# A nanobody interface with the RelE toxin

The target is the addiction module toxin RelE from Termititenax: MSYQIRIQNKAVKSFKKISEPYKTLINRKIALLQDFSAAMPNIKALQGEYKGMHRLRVGDYRVLFDLSGQVITIVDIFARGKGY

The starting nanobody, numbered sequentially: QVQLVETGGGLVQPGGSLKLSCAASGSTSSFFAAGWYRQAPGKQRELVATMFGDRGYLSEDSVKGRFTISRDNAKNTVYLQMNSLKPEDTAVYYCNALLEGDYYEIYWGQGTQVTVSS

Folding the sequences together gives this model.
Amino acid sequence: MSYQIRIQNKAVKSFKKISEPYKTLINRKIALLQDFSAAMPNIKALQGEYKGMHRLRVGDYRVLFDLSGQVITIVDIFARGKGY
Amino acid sequence: QVQLVETGGGLVQPGGSLKLSCAASGSTSSFFAAGWYRQAPGKQRELVATMFGDRGYLSEDSVKGRFTISRDNAKNTVYLQMNSLKPEDTAVYYCNALLEGDYYEIYWGQGTQVTVSS
């Protein structure tokens, strides 16, 4: 049931720049990905060149993550209309 | 094998205090971020407090002024001081940490029971 969650350096750099209240909200939503389910609201499986990745919406921010086995890897965190 | 171990839970009367501890064992990594969550029976796990570096943030108005998150880097430990406890604070309390090493990884503890009852 539980996933191990890793965060890549690019995403950590982006996260450090985010102000409250979003910094806390994003951290909470990422931590709760331990219980990830494809049916969870605010999560979208990506298509095309990003196939196999998922995007978590947190207000105006998006959390891009990869899922491989029991490991979720946060690859980027960005504001809507930016990223990738 | 990294473990987060919570201690300090127990039974306390309304108005009392408890100090929870969360220690990282099996790792030399430092805390990049830490947080305390709680889950009451029949409810979803909710964030109580989080800490990024030396700055703590309280998530709920109901705990503001009563709870304080802090850390001791020498002991690789994060604390939750809970004052003026109320029956509605009864829950299993979990610590969560983002540890900084070669990778940034998130861990959860197994939880400690806090019961506030007369």

Every structure and outcome here is a computed prediction, not a laboratory measurement.

## The CDR3 and CDR1 loops

The first candidate, L99I, is predicted to be beneficial and becomes the template. Neither leucine nor isoleucine at this CDR3 position keeps steady contact with RelE, so the contacts do not explain the gain.

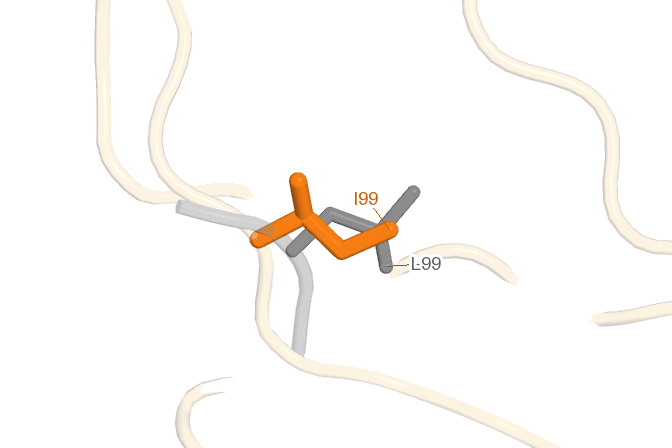
L99I has no target residue close enough to draw; close-ups show old side chains in gray, new ones in orange and target residues in blue. Here and below, any dashes link polar atoms that lie close in one sampled model; the description keeps to bonds found in a majority of the models.

F32L/D102T is a better predicted binder and is carried forward. In CDR1, Phe32 lies against the target's helical Val12, Phe15 and Lys16, whereas Leu32 keeps only Lys16. CDR3 position 102 has no lasting contact before or after. A smaller side chain may fit the helix more comfortably, or losing a charge may help; the pair cannot separate these effects.

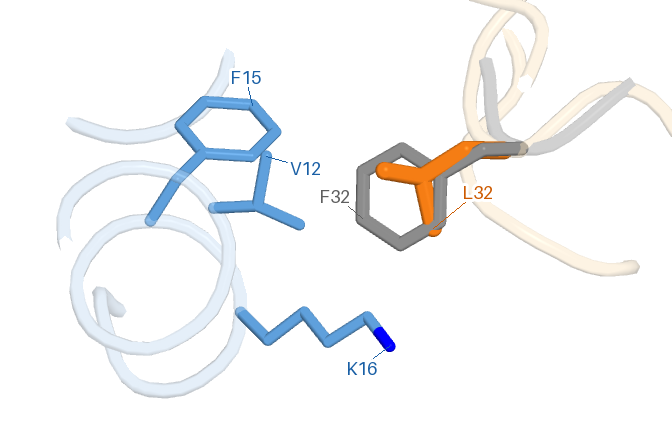
F32L beside target Val12, Phe15 and Lys16.

## CDR2 and the neighbouring CDR3 contacts

L58V is predicted to be neutral, and the template stays. Neither side chain at this CDR2 position steadily engages the target.

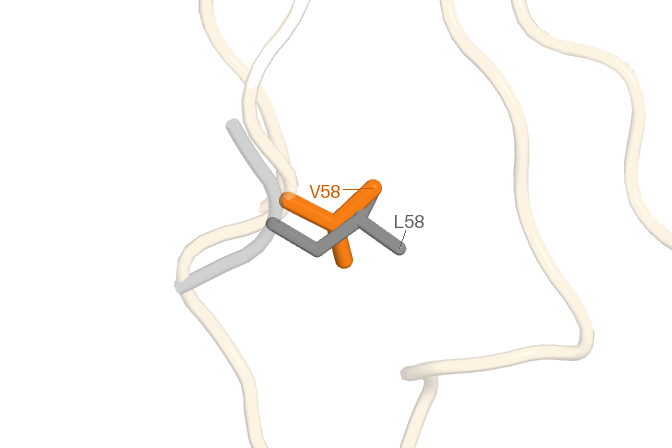
L58V, with no target residue near enough to show.

F52T/Y57Q/L98F/Y104L is expected to be a much weaker binder. In the template's CDR2, Phe52 covers RelE's Phe15, Lys23, Thr24 and Asn27, and Tyr57 grazes Thr24. In CDR3, Leu98 meets target Ile7, while Tyr104 contacts Ile7 and Val12 and forms a backbone hydrogen bond with Ile7. The candidate cannot be placed reliably on the target, so its contacts are unknown. Removing rings from both 52 and 104 is a plausible cause, though no single mutation can be blamed yet.

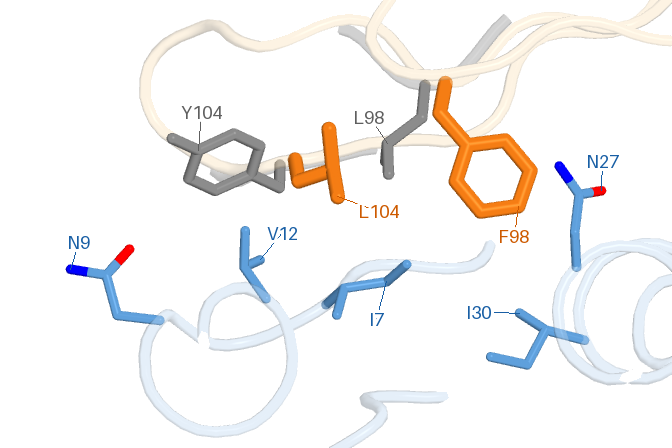
Y104L and L98F near target Ile7, Asn9, Val12, Asn27 and Ile30.

With T50N/I106H, predicted binding is essentially unchanged, and the template is retained. In CDR2, Thr50 rests on target Thr24, whereas Asn50 only brushes Thr24 and Asn27. In CDR3, His106 preserves isoleucine's backbone hydrogen bond to target Ile5 and its packing with Ile5 and Ala31, and adds a hydrogen bond to Asn27. That bond may be offset by looser contact at 50 and by binder Tyr104 losing its packing with Ile7.

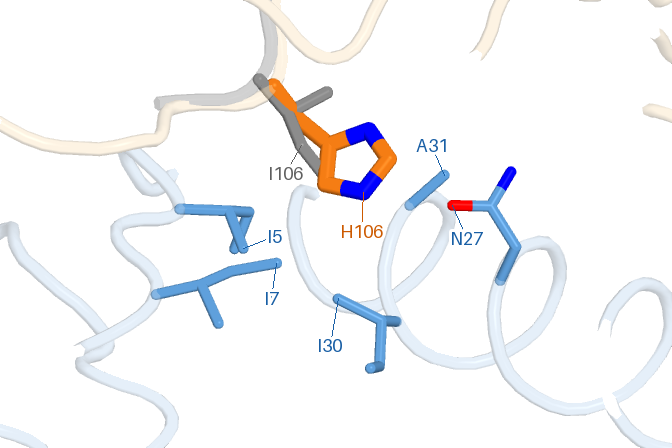
I106H among target Ile5, Ile7, Asn27, Ile30 and Ala31.

F52Y/R55G/L58V/E105T is expected to be a stronger binder and becomes the template. Tyr52 keeps contact with RelE's Phe15 and Lys23, gives up Asn27 and forms a hydrogen bond to Thr24, plausibly through its added hydroxyl. Val58 now reaches target Glu20 and Thr24, while binder Thr50 loses Thr24. CDR2 position 55 has no steady partner as arginine or glycine. In CDR3, Glu105's salt bridge to target Arg6 and hydrogen bond to Gln4 give way to simple packing of Thr105 against Gln4. The salt bridge is therefore dispensable in this combination, but the credit belongs to the group.

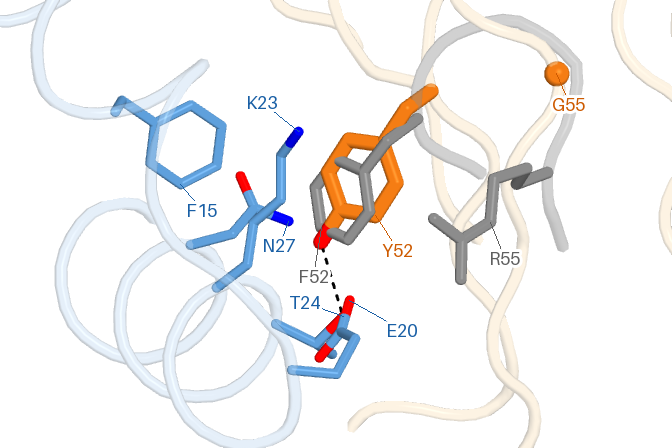
F52Y and R55G with target Phe15, Glu20, Lys23, Thr24 and Asn27.

## Along the target's strand

T28I/I106L is predicted to be neutral and is not adopted. CDR1 position 28 makes no steady contact either way, and Leu106 reproduces isoleucine's contacts with target Ile5 and Ala31. Nearby changes may cancel: binder Tyr103 gains RelE's Ile7 and Gln8, and Leu32 gains Phe15, while Tyr104 stops packing with Ile7 and Val58 leaves Glu20 and Thr24.

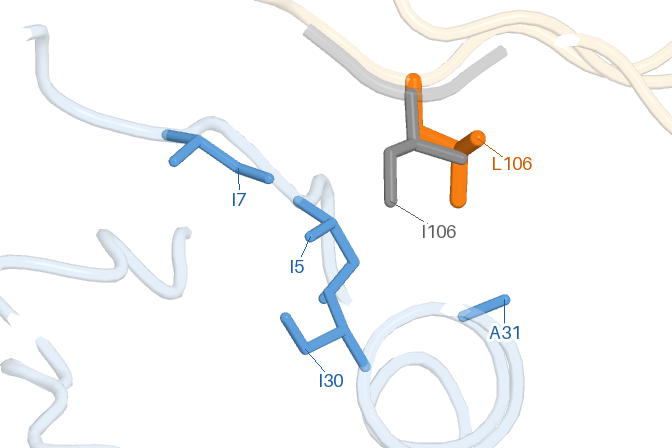
I106L beside target Ile5, Ile7, Ile30 and Ala31.

G53D/I106L also leaves predicted binding about level, so the template stands. In CDR2, Asp53 forms a salt bridge with target Lys16 where glycine had no partner, and Leu106 again mimics isoleucine. An exposed charge pair often gains little, because both partners must give up favorable interactions with water.

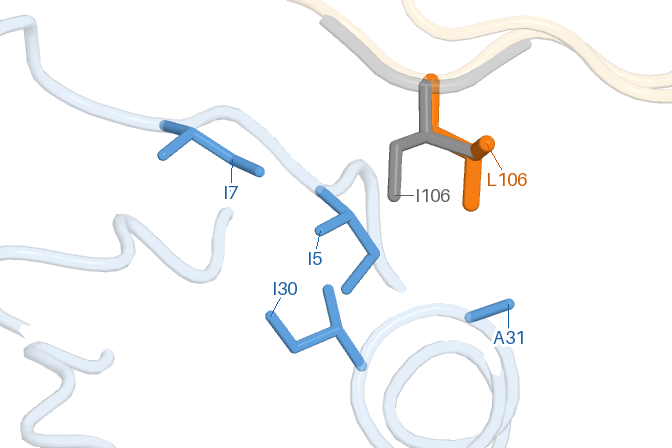
I106L from this pair, with target Ile5, Ile7, Ile30 and Ala31.

N96G is predicted to be strongly deleterious. Asn96, at the base of CDR3, only skims target Ala31, and glycine loses that touch. Binder Thr50 even gains a hydrogen bond to target Asn27, so the contacts hardly account for the drop. Glycine's flexibility may loosen the base of the loop.

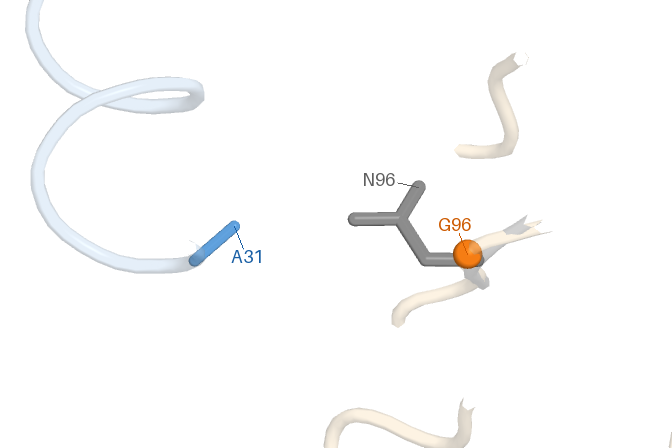
N96G next to target Ala31.

I106L alone is predicted to be neutral, and the template keeps isoleucine. The backbone bond to target Ile5 and the packing with Ile5 and Ala31 persist, suggesting that either branching pattern fits. Its earlier partners, T28I and G53D, therefore probably contribute little as well.

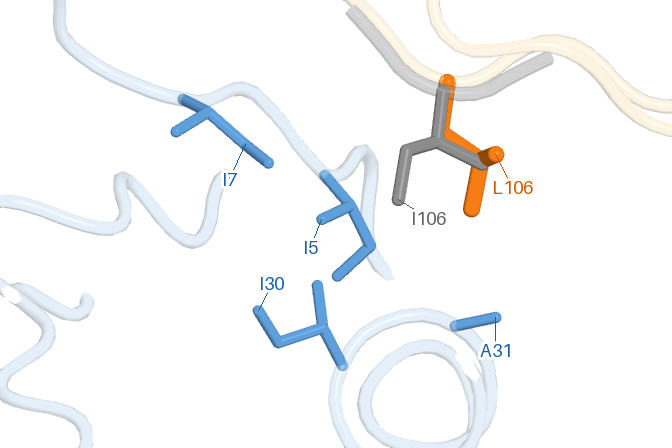
The single mutation I106L near target Ile5, Ile7, Ile30 and Ala31.

N96G/L98Y/Y103H/I106G is a poorer predicted binder. Tyr98 reaches target Ile5 as well as the Ile7 that leucine touched, but His103 only grazes Arg6, Ile7 and Gln8, where tyrosine lay against Arg6. Gly106 keeps the backbone bond to Ile5 but loses its packing with Ile5 and Ala31, and Gly96 again loses Ala31. The decline is smaller than with N96G alone, so something may compensate, perhaps Tyr98 or a new salt bridge from binder Asp54 to target Lys23.

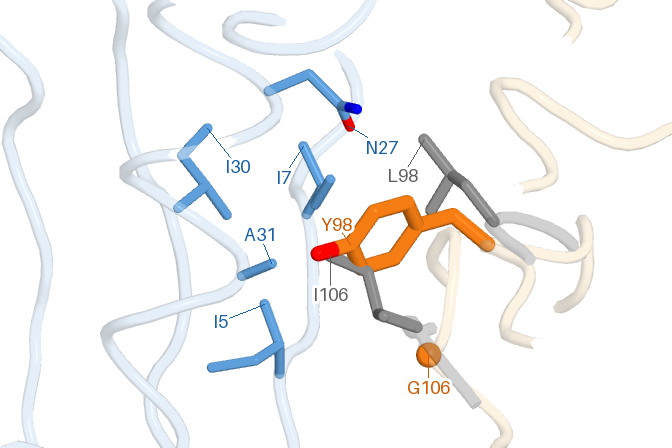
I106G and L98Y with target Ile5, Ile7, Asn27, Ile30 and Ala31.

## Side chains across the CDR loops

E100A makes no appreciable predicted difference and is left out. Neither residue at this CDR3 position holds a target contact, so the charge appears unimportant.

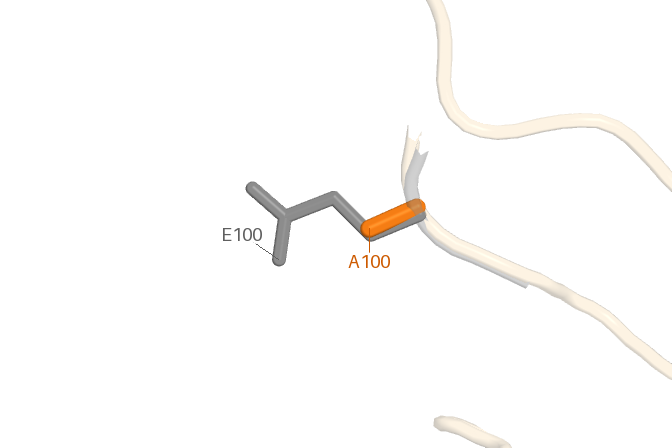
E100A, with no target residue within drawing range.

Y104L is expected to be a far weaker binder. Leu104 retains the backbone bond to target Ile7, still touches Ile7 and Val12, and adds Asn9, while binder Leu32 loses Lys16. Similar partners need not mean a similar fit: tyrosine's broad ring or its hydroxyl probably supplies something leucine cannot. This mutation could also explain much of the decline of F52T/Y57Q/L98F/Y104L.

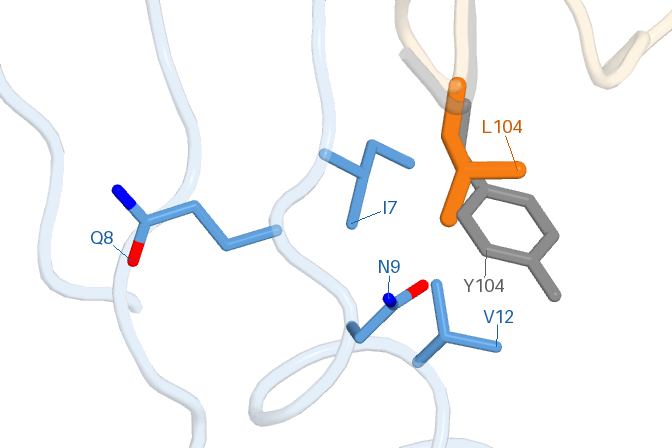
Y104L beside target Ile7, Gln8, Asn9 and Val12.

Y57T is predicted to be neutral, leaving the template as it is. CDR2's Tyr57 has no steady target contact in this template, and neither does threonine, so this ring seems expendable.

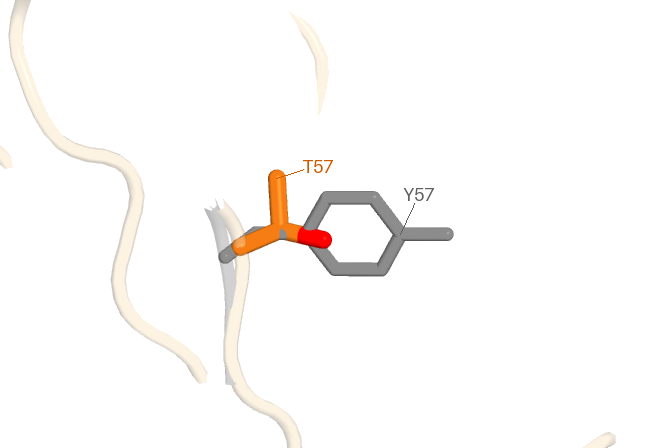
Y57T, with no target residue close enough to display.

A33L/I106L is predicted to be deleterious. In CDR1, Ala33 lightly touches target Asn27, whereas Leu33 presses against Asn27 and Phe15. Leu106 keeps the usual contacts and was neutral alone, which points to A33L. The extra bulk may crowd the helices and shift the binder, consistent with Val58 losing target Glu20.

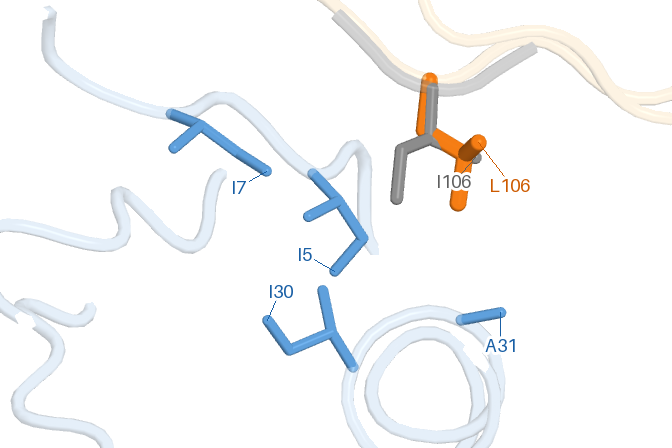
I106L from the A33L/I106L candidate, with target Ile5, Ile7, Ile30 and Ala31.

L32F/Y52F/Y103F/Y104F is a poorer predicted binder. Phe32 regains target Val12 and Phe15, and Phe52 recovers Asn27 but loses the hydrogen bond to Thr24. Phe103 still lies against target Arg6, and Phe104 keeps tyrosine's contacts with Ile7 and Val12. The result fits the earlier gains that included Leu32 and Tyr52, although the hydroxyls removed at 103 and 104 could matter too.

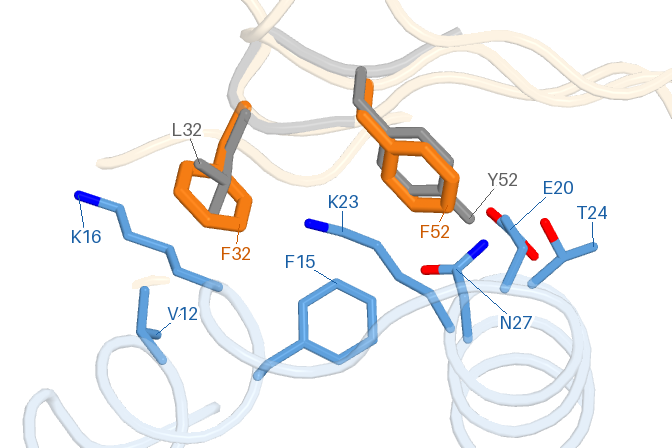
Y52F and L32F with target Val12, Phe15, Lys16, Glu20, Lys23, Thr24 and Asn27.

## The whole interface

The best design carries L99I, F32L/D102T and F52Y/R55G/L58V/E105T. It is a far better predicted binder than the starting nanobody, and its interface is modelled with confidence.

Its sequence: QVQLVETGGGLVQPGGSLKLSCAASGSTSSFLAAGWYRQAPGKQRELVATMYGDGGYVSEDSVKGRFTISRDNAKNTVYLQMNSLKPEDTAVYYCNALIEGTYYTIYWGQGTQVTVSS

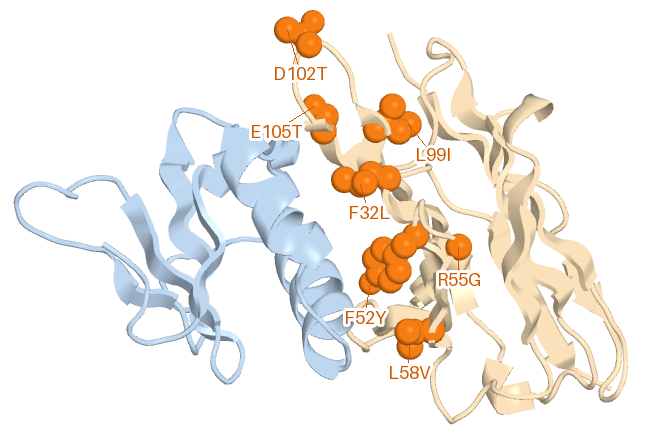
The final complex, with the target pale blue, the binder pale orange and side chains that differ from the start as orange spheres.

The predictions favor a CDR3 that pairs with RelE's strand, through backbone hydrogen bonds from binder 104 to target Ile7 and from 106 to Ile5. Tyrosine is preferred at 104, against Ile7 and Val12. Position 106 accepts isoleucine or leucine, and histidine alongside T50N. Binder Leu98, Tyr103 and Thr105 meet target Ile7, Arg6 and Gln4, respectively.

On the helical face, the favored combination places binder Leu32 against target Lys16, Tyr52 against Phe15 and Lys23 with a hydrogen bond to Thr24, and Val58 near Glu20 and Thr24. These residues arrived in groups, so their individual worth is uncertain. Framework Leu47 meets target Arg28, and Trp108 contacts Ala31 and hydrogen-bonds to Gln34, though neither was varied.

The predictions argue against leucine at binder 104, glycine at 96 and probably added bulk at 33. They show no clear reward for salt bridges to target Arg6 or Lys16, and instead favor well-fitted side chains around an intact backbone pairing.